The target was a FAS1-like dehydratase domain-containing protein.

Target sequence: MAGHSDMSSERYVGYQHPGFEVRVTRESLHAFSLAIGVGSVEQDTPAPPTYMKVIEGENGSSRAIIEALEIQLHRVLHAEQAFEYHLPILADSVLHVERRVSDYYTRKNSTLEFLVIESCIRNEHKQLVGRSTQTLILRTI

Starting nanobody sequence: QLQLVESGGGLVQAGGSMRLSCAASRNIVPYRLGWHRQAPGKQRELVAKIAGTRTNYADSVKGRFTISRDNTKNTVYLQMNSLKVEDTAVYYCAARKFGKTELYWGQGTQVTVSS

This is the structural model for those sequences.
């Protein structure tokens, strides 16, 4: 009986990584701002837009997701990143991060697999602060 | 190897409620999970499934049954409300790891709905 398994098109879609909290420290924001050349961050100044990448990767989550899916880390290349900003990220706030696999596909003329991971970042009031969409390439080795 | 053990079955009157549990021998986070059932003389059918936060239900149970999971207890639940005699079956917990095709089954738990 062929056909009931749809593993090739839905292999990883639906994986939900356990949620985790990230405390946004002034020290972390300051270090990030210096690294990207923006200068110091005042108490009420929102974090630079790309700080969501730091937040989503906390708690070792990026590695943990790949390991939970039994994907060899050396196959993984970062291809694309997109951010949606809804609310400012301020120093001394606590954010809750939920990451999930939202898409998976391959290219017909390629041995490349694409894994799309969406991160939703919410504040202590459960309001959406931002969303990140990360596309990874899984190379054949 | 993942092992699944169902519990919570038994006898219940029509209109009543019952909650099934499925305890897993290891971390369930990397698994798609579901409940199937098999009534006497019938084929095993999907009842409910959960992958991450996404849930799907058979039409015959929508609005009455709720699948949920507790990752800290490695347990999957099936809350069954407004039970009907037609819900009488052996209920099986099932799991399949993301990225894999192998399907793991529990031994089943009997649910009997009396009129």
């Amino acid at each position: 009986m062929a056909g009931h398994s749809d593993m090739s098109s839905e292999r990883y879609v639906g994986y939900q990584h356990p949620g985790f909290e990230v405390r946004v420290t002034r020290e972390s924001l300051h270090a990030f701002s210096l690294a990207i050349g923006v200068g110091s961050v005042e108490q009420d100044t929102p974090a630079p837009p790309t700080y969501m990448k730091v937040i989503e990767g906390e708690n070792g989550s990026s590695r943990a997701i790949i390991e939970a899916l039994e994907i060899q880390l050396h196959r993984v290349l970062h291809a694309e990143q997109a951010f949606e900003y809804h609310l400012p990220i301020l120093a001394d706030s606590v954010l809750h991060v939920e990451r999930r696999v939202s898409d998976y596909y391959t290219r017909k003329n390629s041995t490349l697999e694409f894994l799309v991971i969406e991160s939703c970042i919410r504040n202590e009031h459960k309001q959406l602060v931002g969303r990140s969409t990360q596309t990874l390439i899984l190379r054949t080795i | 190897q993942l092992q699944l053990v169902e519990s919570g079955g038994g006898l219940v009157q029509a209109g009543g409620s019952m909650r099934l549990s499925c305890a897993a021998s290891r971390n369930i986070v990397p698994y798609r999970l579901g409940w199937h059932r098999q009534a006497p003389g019938k084929q095993r059918e999907l009842v409910a499934k959960i992958a991450g936060t996404r849930t799907n239900y058979a039409d015959s149970v929508k609005g009455r049954f709720t699948i949920s999971r507790d990752n800290t207890k490695n347990t999957v639940y099936l809350q069954m409300n407004s039970l009907k005699v037609e819900d009488t079956a052996v209920y099986y917990c099932a799991a399949r790891k993301f990225g894999k095709t192998e399907l793991y089954w529990g031994q089943g738990t009997q649910v009997t709905v009396s009129s």

All structures and changes in binding described here were predicted by computation, and none was observed experimentally.

## Variant 1: threonine 53 to tyrosine

Changing the binder's threonine 53 to tyrosine, in CDR2, gave higher predicted affinity than the starting design. Threonine had rested against target Gln16. The larger tyrosine lay against target Gly14, Tyr15 and Arg100 and hydrogen-bonded to the backbone of Val101. It also took over binder Gly52's backbone hydrogen bond with target Gly14.

Elsewhere, binder Pro30 met target Ala68, while binder Arg32 lost its bond to the target's Val13 backbone. Tyrosine probably helped by spanning a target loop and the neighbouring strand. This variant became the running best.

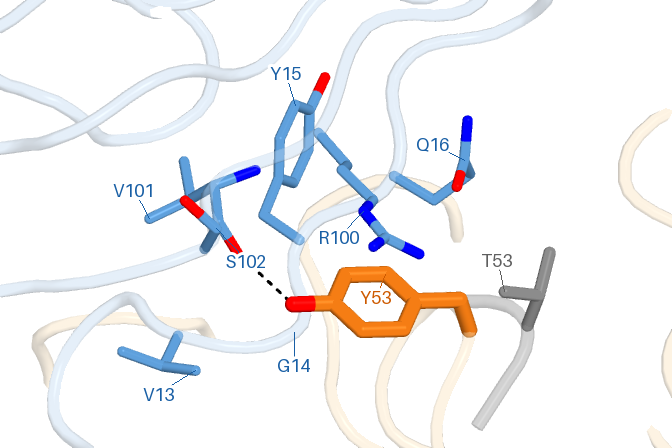
Threonine 53 to tyrosine, with the old side chain gray, the new one orange and target residues, including Gly14, Gln16, Arg100 and Val101, blue. These views use one predicted model apiece and draw its polar contacts as dashes; the text goes by what most predictions agree on, which may be fewer bonds.

## Variant 2: phenylalanine 98 to glycine

Computed binding went down sharply with the CDR3 substitution of phenylalanine 98 to glycine. The ring had nestled among target Tyr12, Gly14, Tyr15 and Leu69, and without it the binder could not be placed reliably. Glycine has no side chain, so it presumably left this largely hydrophobic patch uncovered.

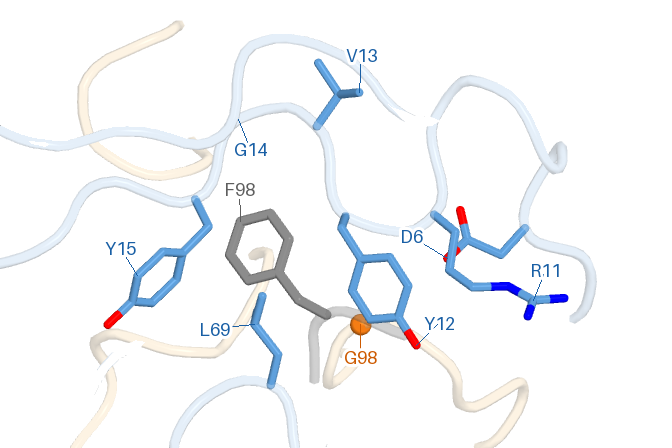
Phenylalanine 98 to glycine, overlaid on the earlier pose beside target Tyr12, Gly14, Tyr15 and Leu69.

## Variant 3: lysine 100 to tyrosine

Changing binder lysine 100 to tyrosine made predicted affinity much lower. This CDR3 lysine had lain against target Glu70 and formed a salt bridge with it, whereas the variant had no dependable binding mode. Tyrosine offers surface for packing but no positive charge, which likely made it a poor partner for the glutamate.

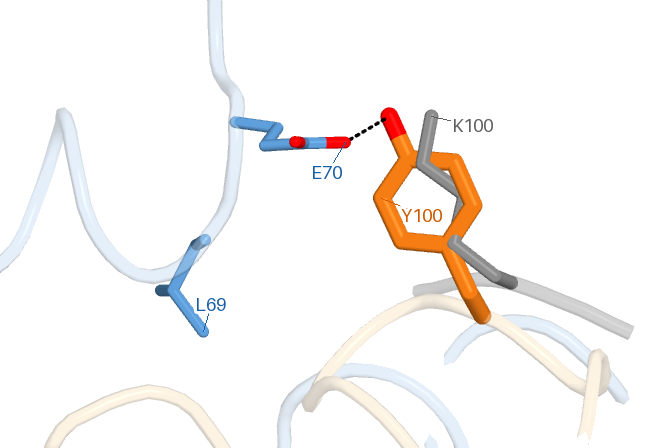
Lysine 100 to tyrosine, with target Leu69 and Glu70.

## Variant 4: glycine 99 to alanine

With glycine 99 to alanine in CDR3, computed binding went down. Glycine's backbone had hydrogen-bonded to that of target Arg11; alanine touched target Glu70 instead, and the binder shifted. Binder Lys97 and Lys100 stopped packing against Glu70. Binder Arg32 lost its bond to the Arg11 backbone but gained a salt bridge to target Glu10, while binder Phe98 met Arg11. Even a methyl group seemed enough to unsettle the loop's fit.

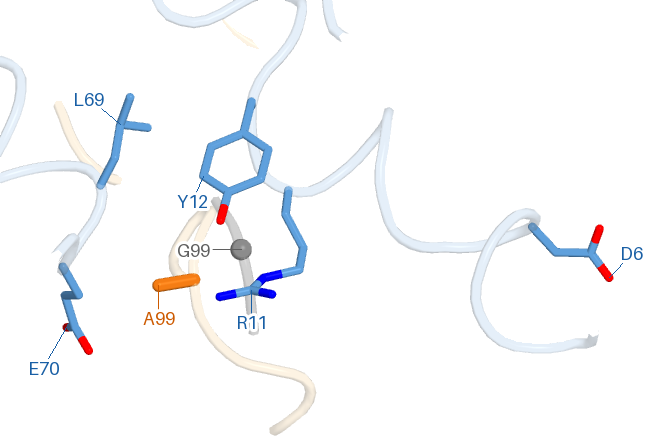
Glycine 99 to alanine, with target Arg11, Tyr12 and Glu70.

## Variant 5: glycine 52 to phenylalanine

Predicted affinity was far lower after the CDR2 substitution of glycine 52 to phenylalanine. Glycine had only grazed target Gly14 and Gln16, and no convincing complex emerged with the ring in its place. A position with little contact need not have spare room: the ring may have crowded the target or distorted CDR2.

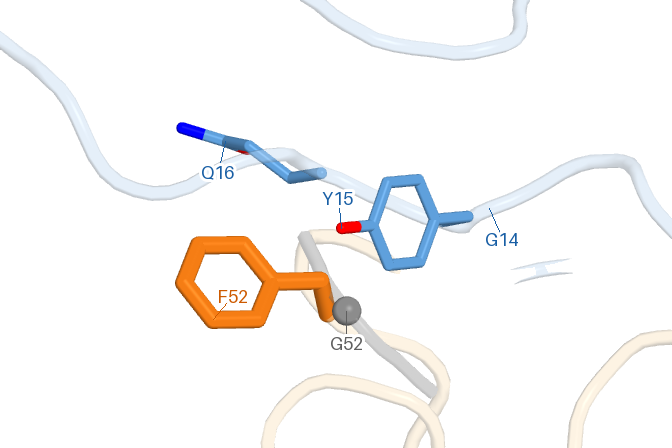
Glycine 52 to phenylalanine, with target Gly14, Tyr15 and Gln16.

## Variant 6: positions 30 and 98

Proline 30 to phenylalanine in CDR1, together with phenylalanine 98 to tyrosine in CDR3, sent computed binding steeply down. Proline had touched target Ala68, and binder Phe98 had covered the patch around target Tyr12 and Leu69. The variant's placement was uncertain. Either the extra bulk at 30 or a buried hydroxyl at 98 could have been responsible, as neither was tried alone.

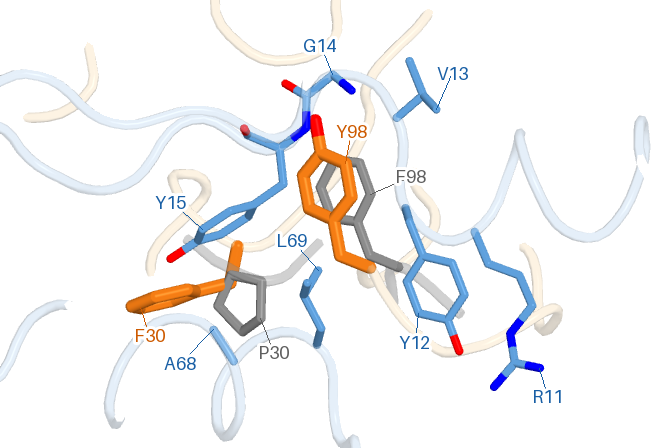
Proline 30 to phenylalanine and phenylalanine 98 to tyrosine, with target Tyr12, Tyr15, Ala68 and Leu69.

## Variant 7: tyrosine 53 to glycine

Changing binder tyrosine 53 to glycine lowered predicted affinity. Tyrosine's contacts with target Gly14, Tyr15, Arg100 and Val101 disappeared, and glycine made no lasting ones. The binder moved and recovered two starting hydrogen bonds, from its Arg32 to target Val13 and from its Gly52 to target Gly14. These apparently could not make up for the ring.

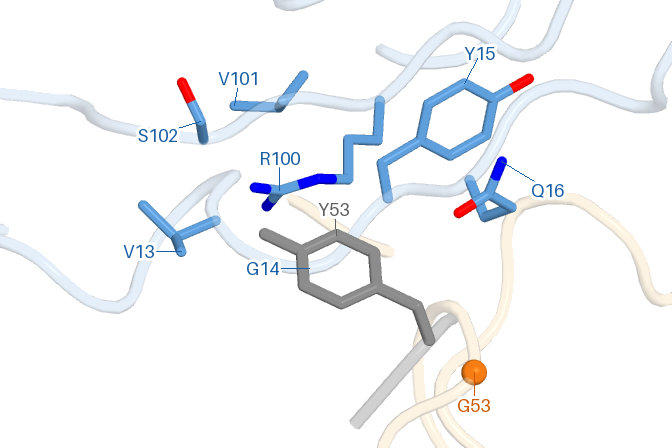
Tyrosine 53 to glycine, with target Gly14, Tyr15, Arg100 and Val101.

## Variant 8: valine 29 to aspartate

Computed binding went down when CDR1 received the substitution of valine 29 to aspartate. Valine had leaned on target Tyr15 and Pro18, while aspartate found no stable partner. In the shifted complex, binder Lys49 paired with target Glu10, but binder Pro30 left target Ala68 and binder Arg32 lost its bond to target Arg11. A carboxylate is costly to take out of water and probably suited this nonpolar spot poorly.

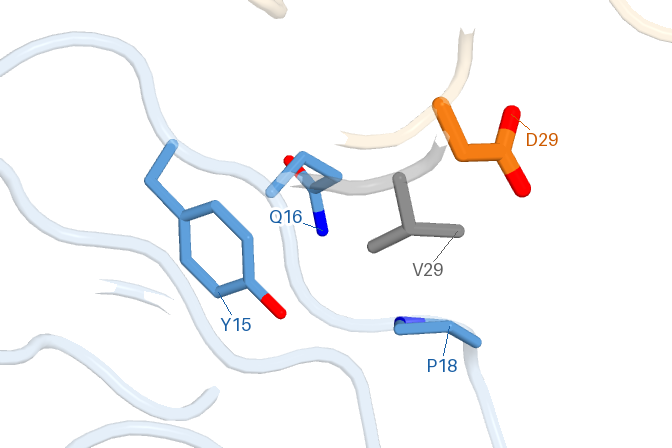
Valine 29 to aspartate, with target Tyr15, Gln16 and Pro18.

## Variant 9: positions 52 and 97

Combining glycine 52 to glutamine with lysine 97 to asparagine left the binder's predicted affinity much lower. Glycine had brushed target Gly14 and Gln16, and the CDR3 lysine had formed a salt bridge with target Glu70. No trustworthy arrangement was found for the variant, and this result alone could not separate added bulk from lost charge.

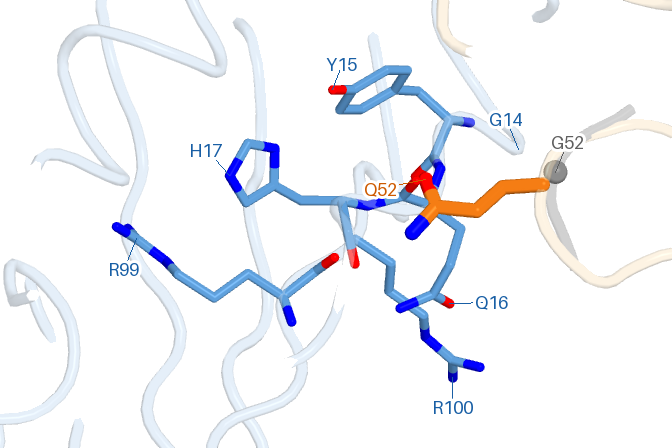
Glycine 52 to glutamine, overlaid on the earlier pose beside target Gly14, Tyr15 and Gln16.

## Variant 10: positions 97 and 101

Lysine 97 to aspartate and threonine 101 to asparagine, both in CDR3, brought computed binding far down. Lysine had paired with target Glu70, whereas threonine had no persistent contact in the running best. The variant lacked a well-defined pose. Putting an acid near Glu70 was the likelier cause, although the substitutions were not tested separately.

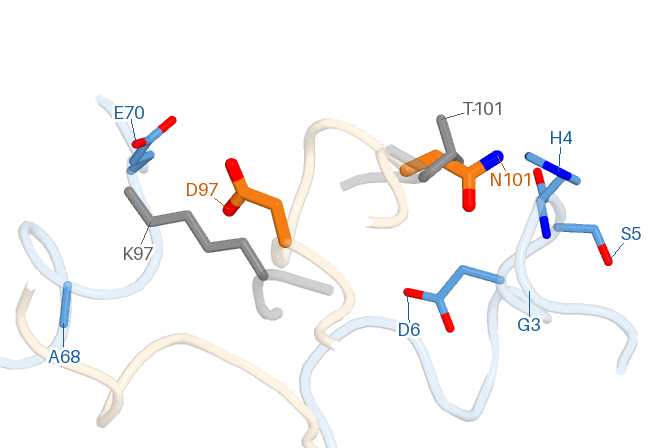
Lysine 97 to aspartate and threonine 101 to asparagine, overlaid on the earlier pose beside target His4, Asp6, Ala68 and Glu70.

## Variant 11: lysine 97 to asparagine

On its own, binder lysine 97 to asparagine gave much lower predicted affinity. Asparagine is short and neutral, unsuited to reproducing lysine's packing and salt bridge with target Glu70, and the complex could not be modelled with confidence. This substitution was thus enough to account for variant 9, leaving the effect of glutamine at 52 unknown.

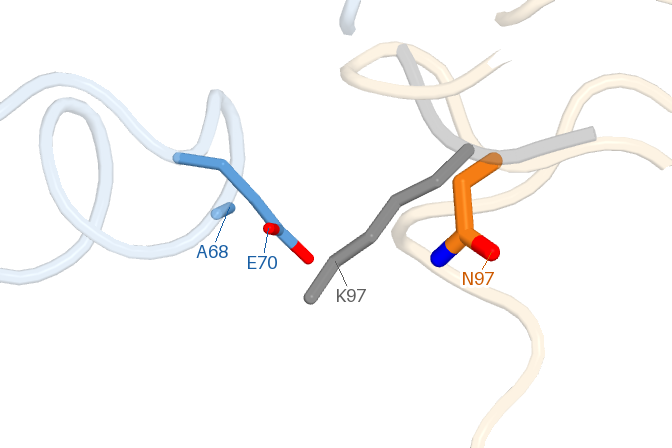
Lysine 97 to asparagine, with target Ala68 and Glu70.

## Variant 12: phenylalanine 98 to leucine

Computed binding dropped heavily on changing binder phenylalanine 98 to leucine. No reliable pose replaced the ring's fit against target Tyr12, Gly14, Tyr15 and Leu69. Since leucine is also hydrophobic, the patch appeared to need the size or flat shape of phenylalanine as well.

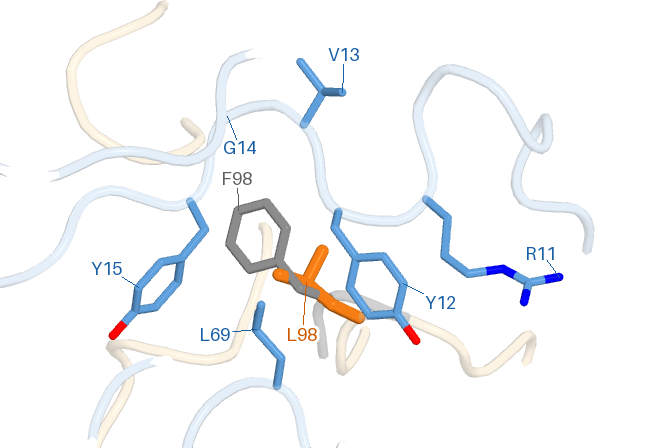
Phenylalanine 98 to leucine, overlaid on the earlier pose beside target Tyr12, Tyr15 and Leu69.

## Variant 13: positions 98 and 99

Pairing phenylalanine 98 to leucine with glycine 99 to alanine made the binder's predicted affinity far lower. The original residues had supplied the ring beside target Tyr12 and the backbone bond to target Arg11, and the variant had no clear binding position. Each substitution had been unfavorable alone, and neither rescued the other.

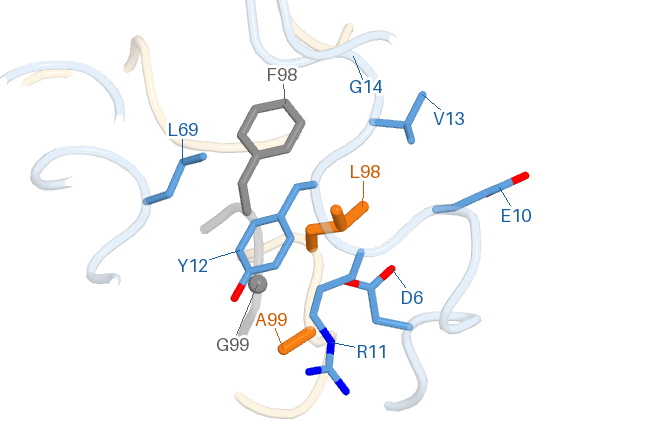
Phenylalanine 98 to leucine and glycine 99 to alanine, overlaid on the earlier pose beside target Arg11, Tyr12 and Leu69.

## Variant 14: threonine 101 to aspartate

With binder threonine 101 to aspartate, computed binding went up. Threonine had made no consistent contact, while aspartate just reached target Arg11. Binder Lys49 gained a salt bridge to target Glu10, and binder Arg32 lost its bond to the Arg11 backbone. Attraction between aspartate and arginine may have helped, though so light a contact was only a partial explanation. This variant became the running best.

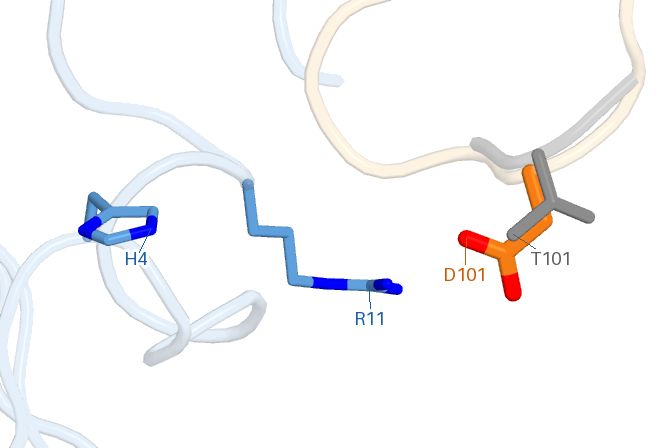
Threonine 101 to aspartate, with target His4 and Arg11.

## Variant 15: tyrosine 53 to glutamate

Predicted affinity was lower for binder tyrosine 53 to glutamate. Tyrosine had engaged target Gly14, Arg100 and Val101. Glutamate instead sat near target Glu98, where repulsion probably added to the cost of losing the ring. Binder Gly52 regained its backbone bond with Gly14, but binder Arg54 no longer lay against that residue.

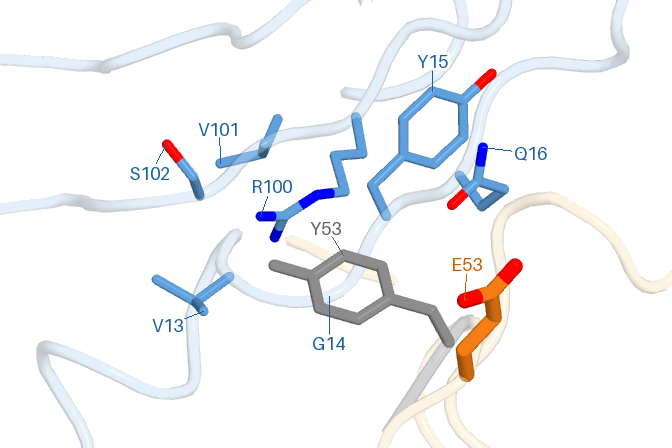
Tyrosine 53 to glutamate, with target Gly14, Arg100 and Val101.

## Variant 16: positions 54 and 100

Arginine 54 to isoleucine in CDR2, with lysine 100 to arginine in CDR3, raised computed binding. Isoleucine covered target Val13 and Gly14 as arginine had, perhaps suiting that uncharged surface better. Binder Arg100 stayed against target Glu70, though without lysine's salt bridge in this model.

Binder Asp101 formed a salt bridge with target Arg11, and binder Arg32 packed against target Glu10. Meanwhile, binder Val29 left target Tyr15 and binder Gly99 lost its backbone bond to Arg11. Neither substitution could be credited alone, and both passed into the running best.

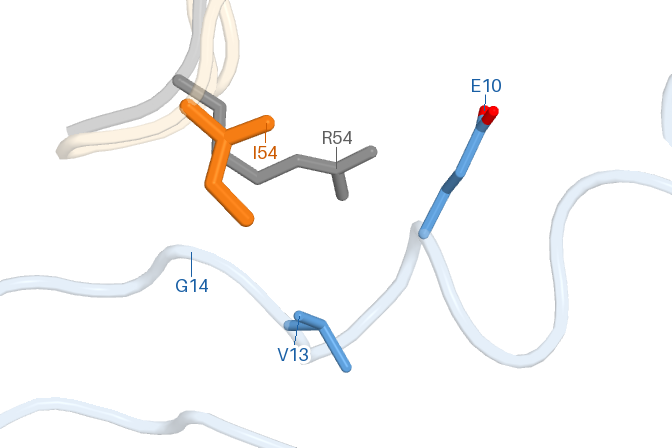
Arginine 54 to isoleucine, with target Glu10, Val13 and Gly14.

## Variant 17: arginine 96 to glutamine

Computed binding went down greatly after the CDR3 substitution of arginine 96 to glutamine. Neither residue kept in contact with the target. Binder Tyr53 lost its backbone bond with target Gly14, while binder Val29 and Gly99 recovered their contacts with target Tyr15 and Arg11, respectively. These changes did not explain so large a loss; the arginine may have supported the loop's shape.

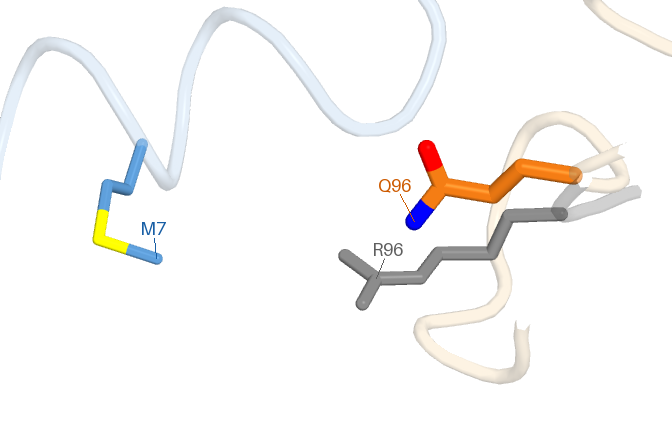
Arginine 96 to glutamine, with target Met7.

## Variant 18: proline 30 to leucine

Changing binder proline 30 to leucine gave higher predicted affinity. In the running best, proline had only skimmed target Tyr15 and Ala68, whereas leucine settled against Ala68 on a target helix. Its longer nonpolar side chain plausibly closed a small gap, and the substitution was kept.

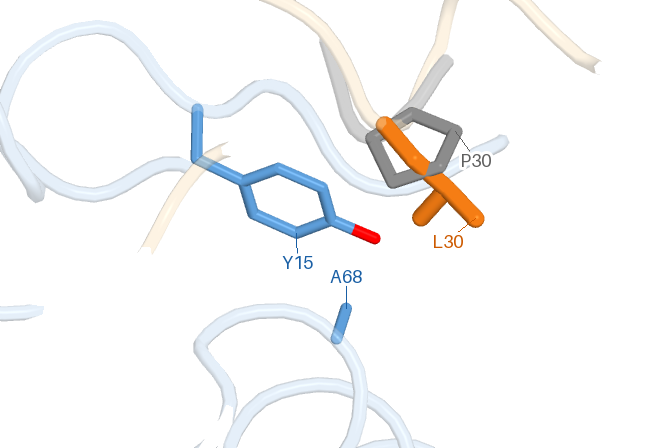
Proline 30 to leucine, with target Tyr15 and Ala68.

## What the predictions favored

Variant 18 was the best overall, with a confidently modelled interface and far higher predicted affinity than the start. It carried proline 30 to leucine, threonine 53 to tyrosine, arginine 54 to isoleucine, lysine 100 to arginine and threonine 101 to aspartate.

Final nanobody sequence: QLQLVESGGGLVQAGGSMRLSCAASRNIVLYRLGWHRQAPGKQRELVAKIAGYITNYADSVKGRFTISRDNTKNTVYLQMNSLKVEDTAVYYCAARKFGRDELYWGQGTQVTVSS

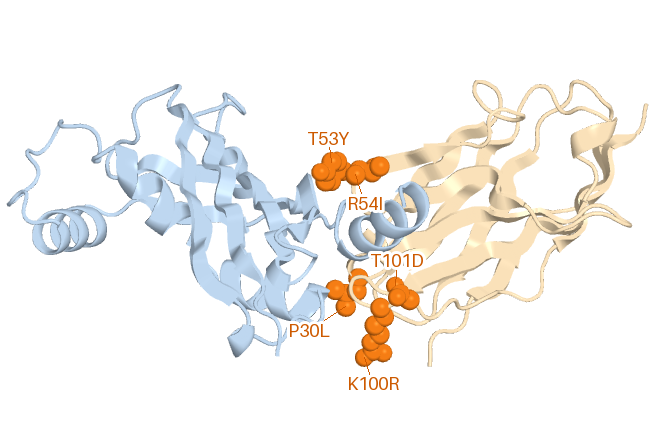
The whole final complex, with the target pale blue, the binder pale orange and side chains that differ from the start as orange spheres.

In the binder's CDR3, the predictions favored phenylalanine at 98 against target Tyr12, Gly14, Tyr15 and Leu69, and glycine at 99 for a backbone bond with target Arg11. They also favored positive side chains at 97 and 100, both salt-bridged to target Glu70 in the final model, and aspartate at 101 opposite Arg11. Binder Arg32 and Lys49 engaged target Glu10, but neither was varied.

In CDR2, tyrosine was the best residue tried at 53, linking target Gly14 to the strand at Arg100 and Val101. Nonpolar binder residues completed the interface: Val29 on target Pro18, Leu30 on target Ala68, and Ile54, tested only in a pair, on target Val13 and Gly14.

The predictions argued against removing the binder's rings at 53 or 98, enlarging Gly99, putting a bulky ring at 52, or placing acids at 29 or 53. They also disfavored the uncharged replacements tried at 97 and 100, and even at 96, which had no lasting contact with the target.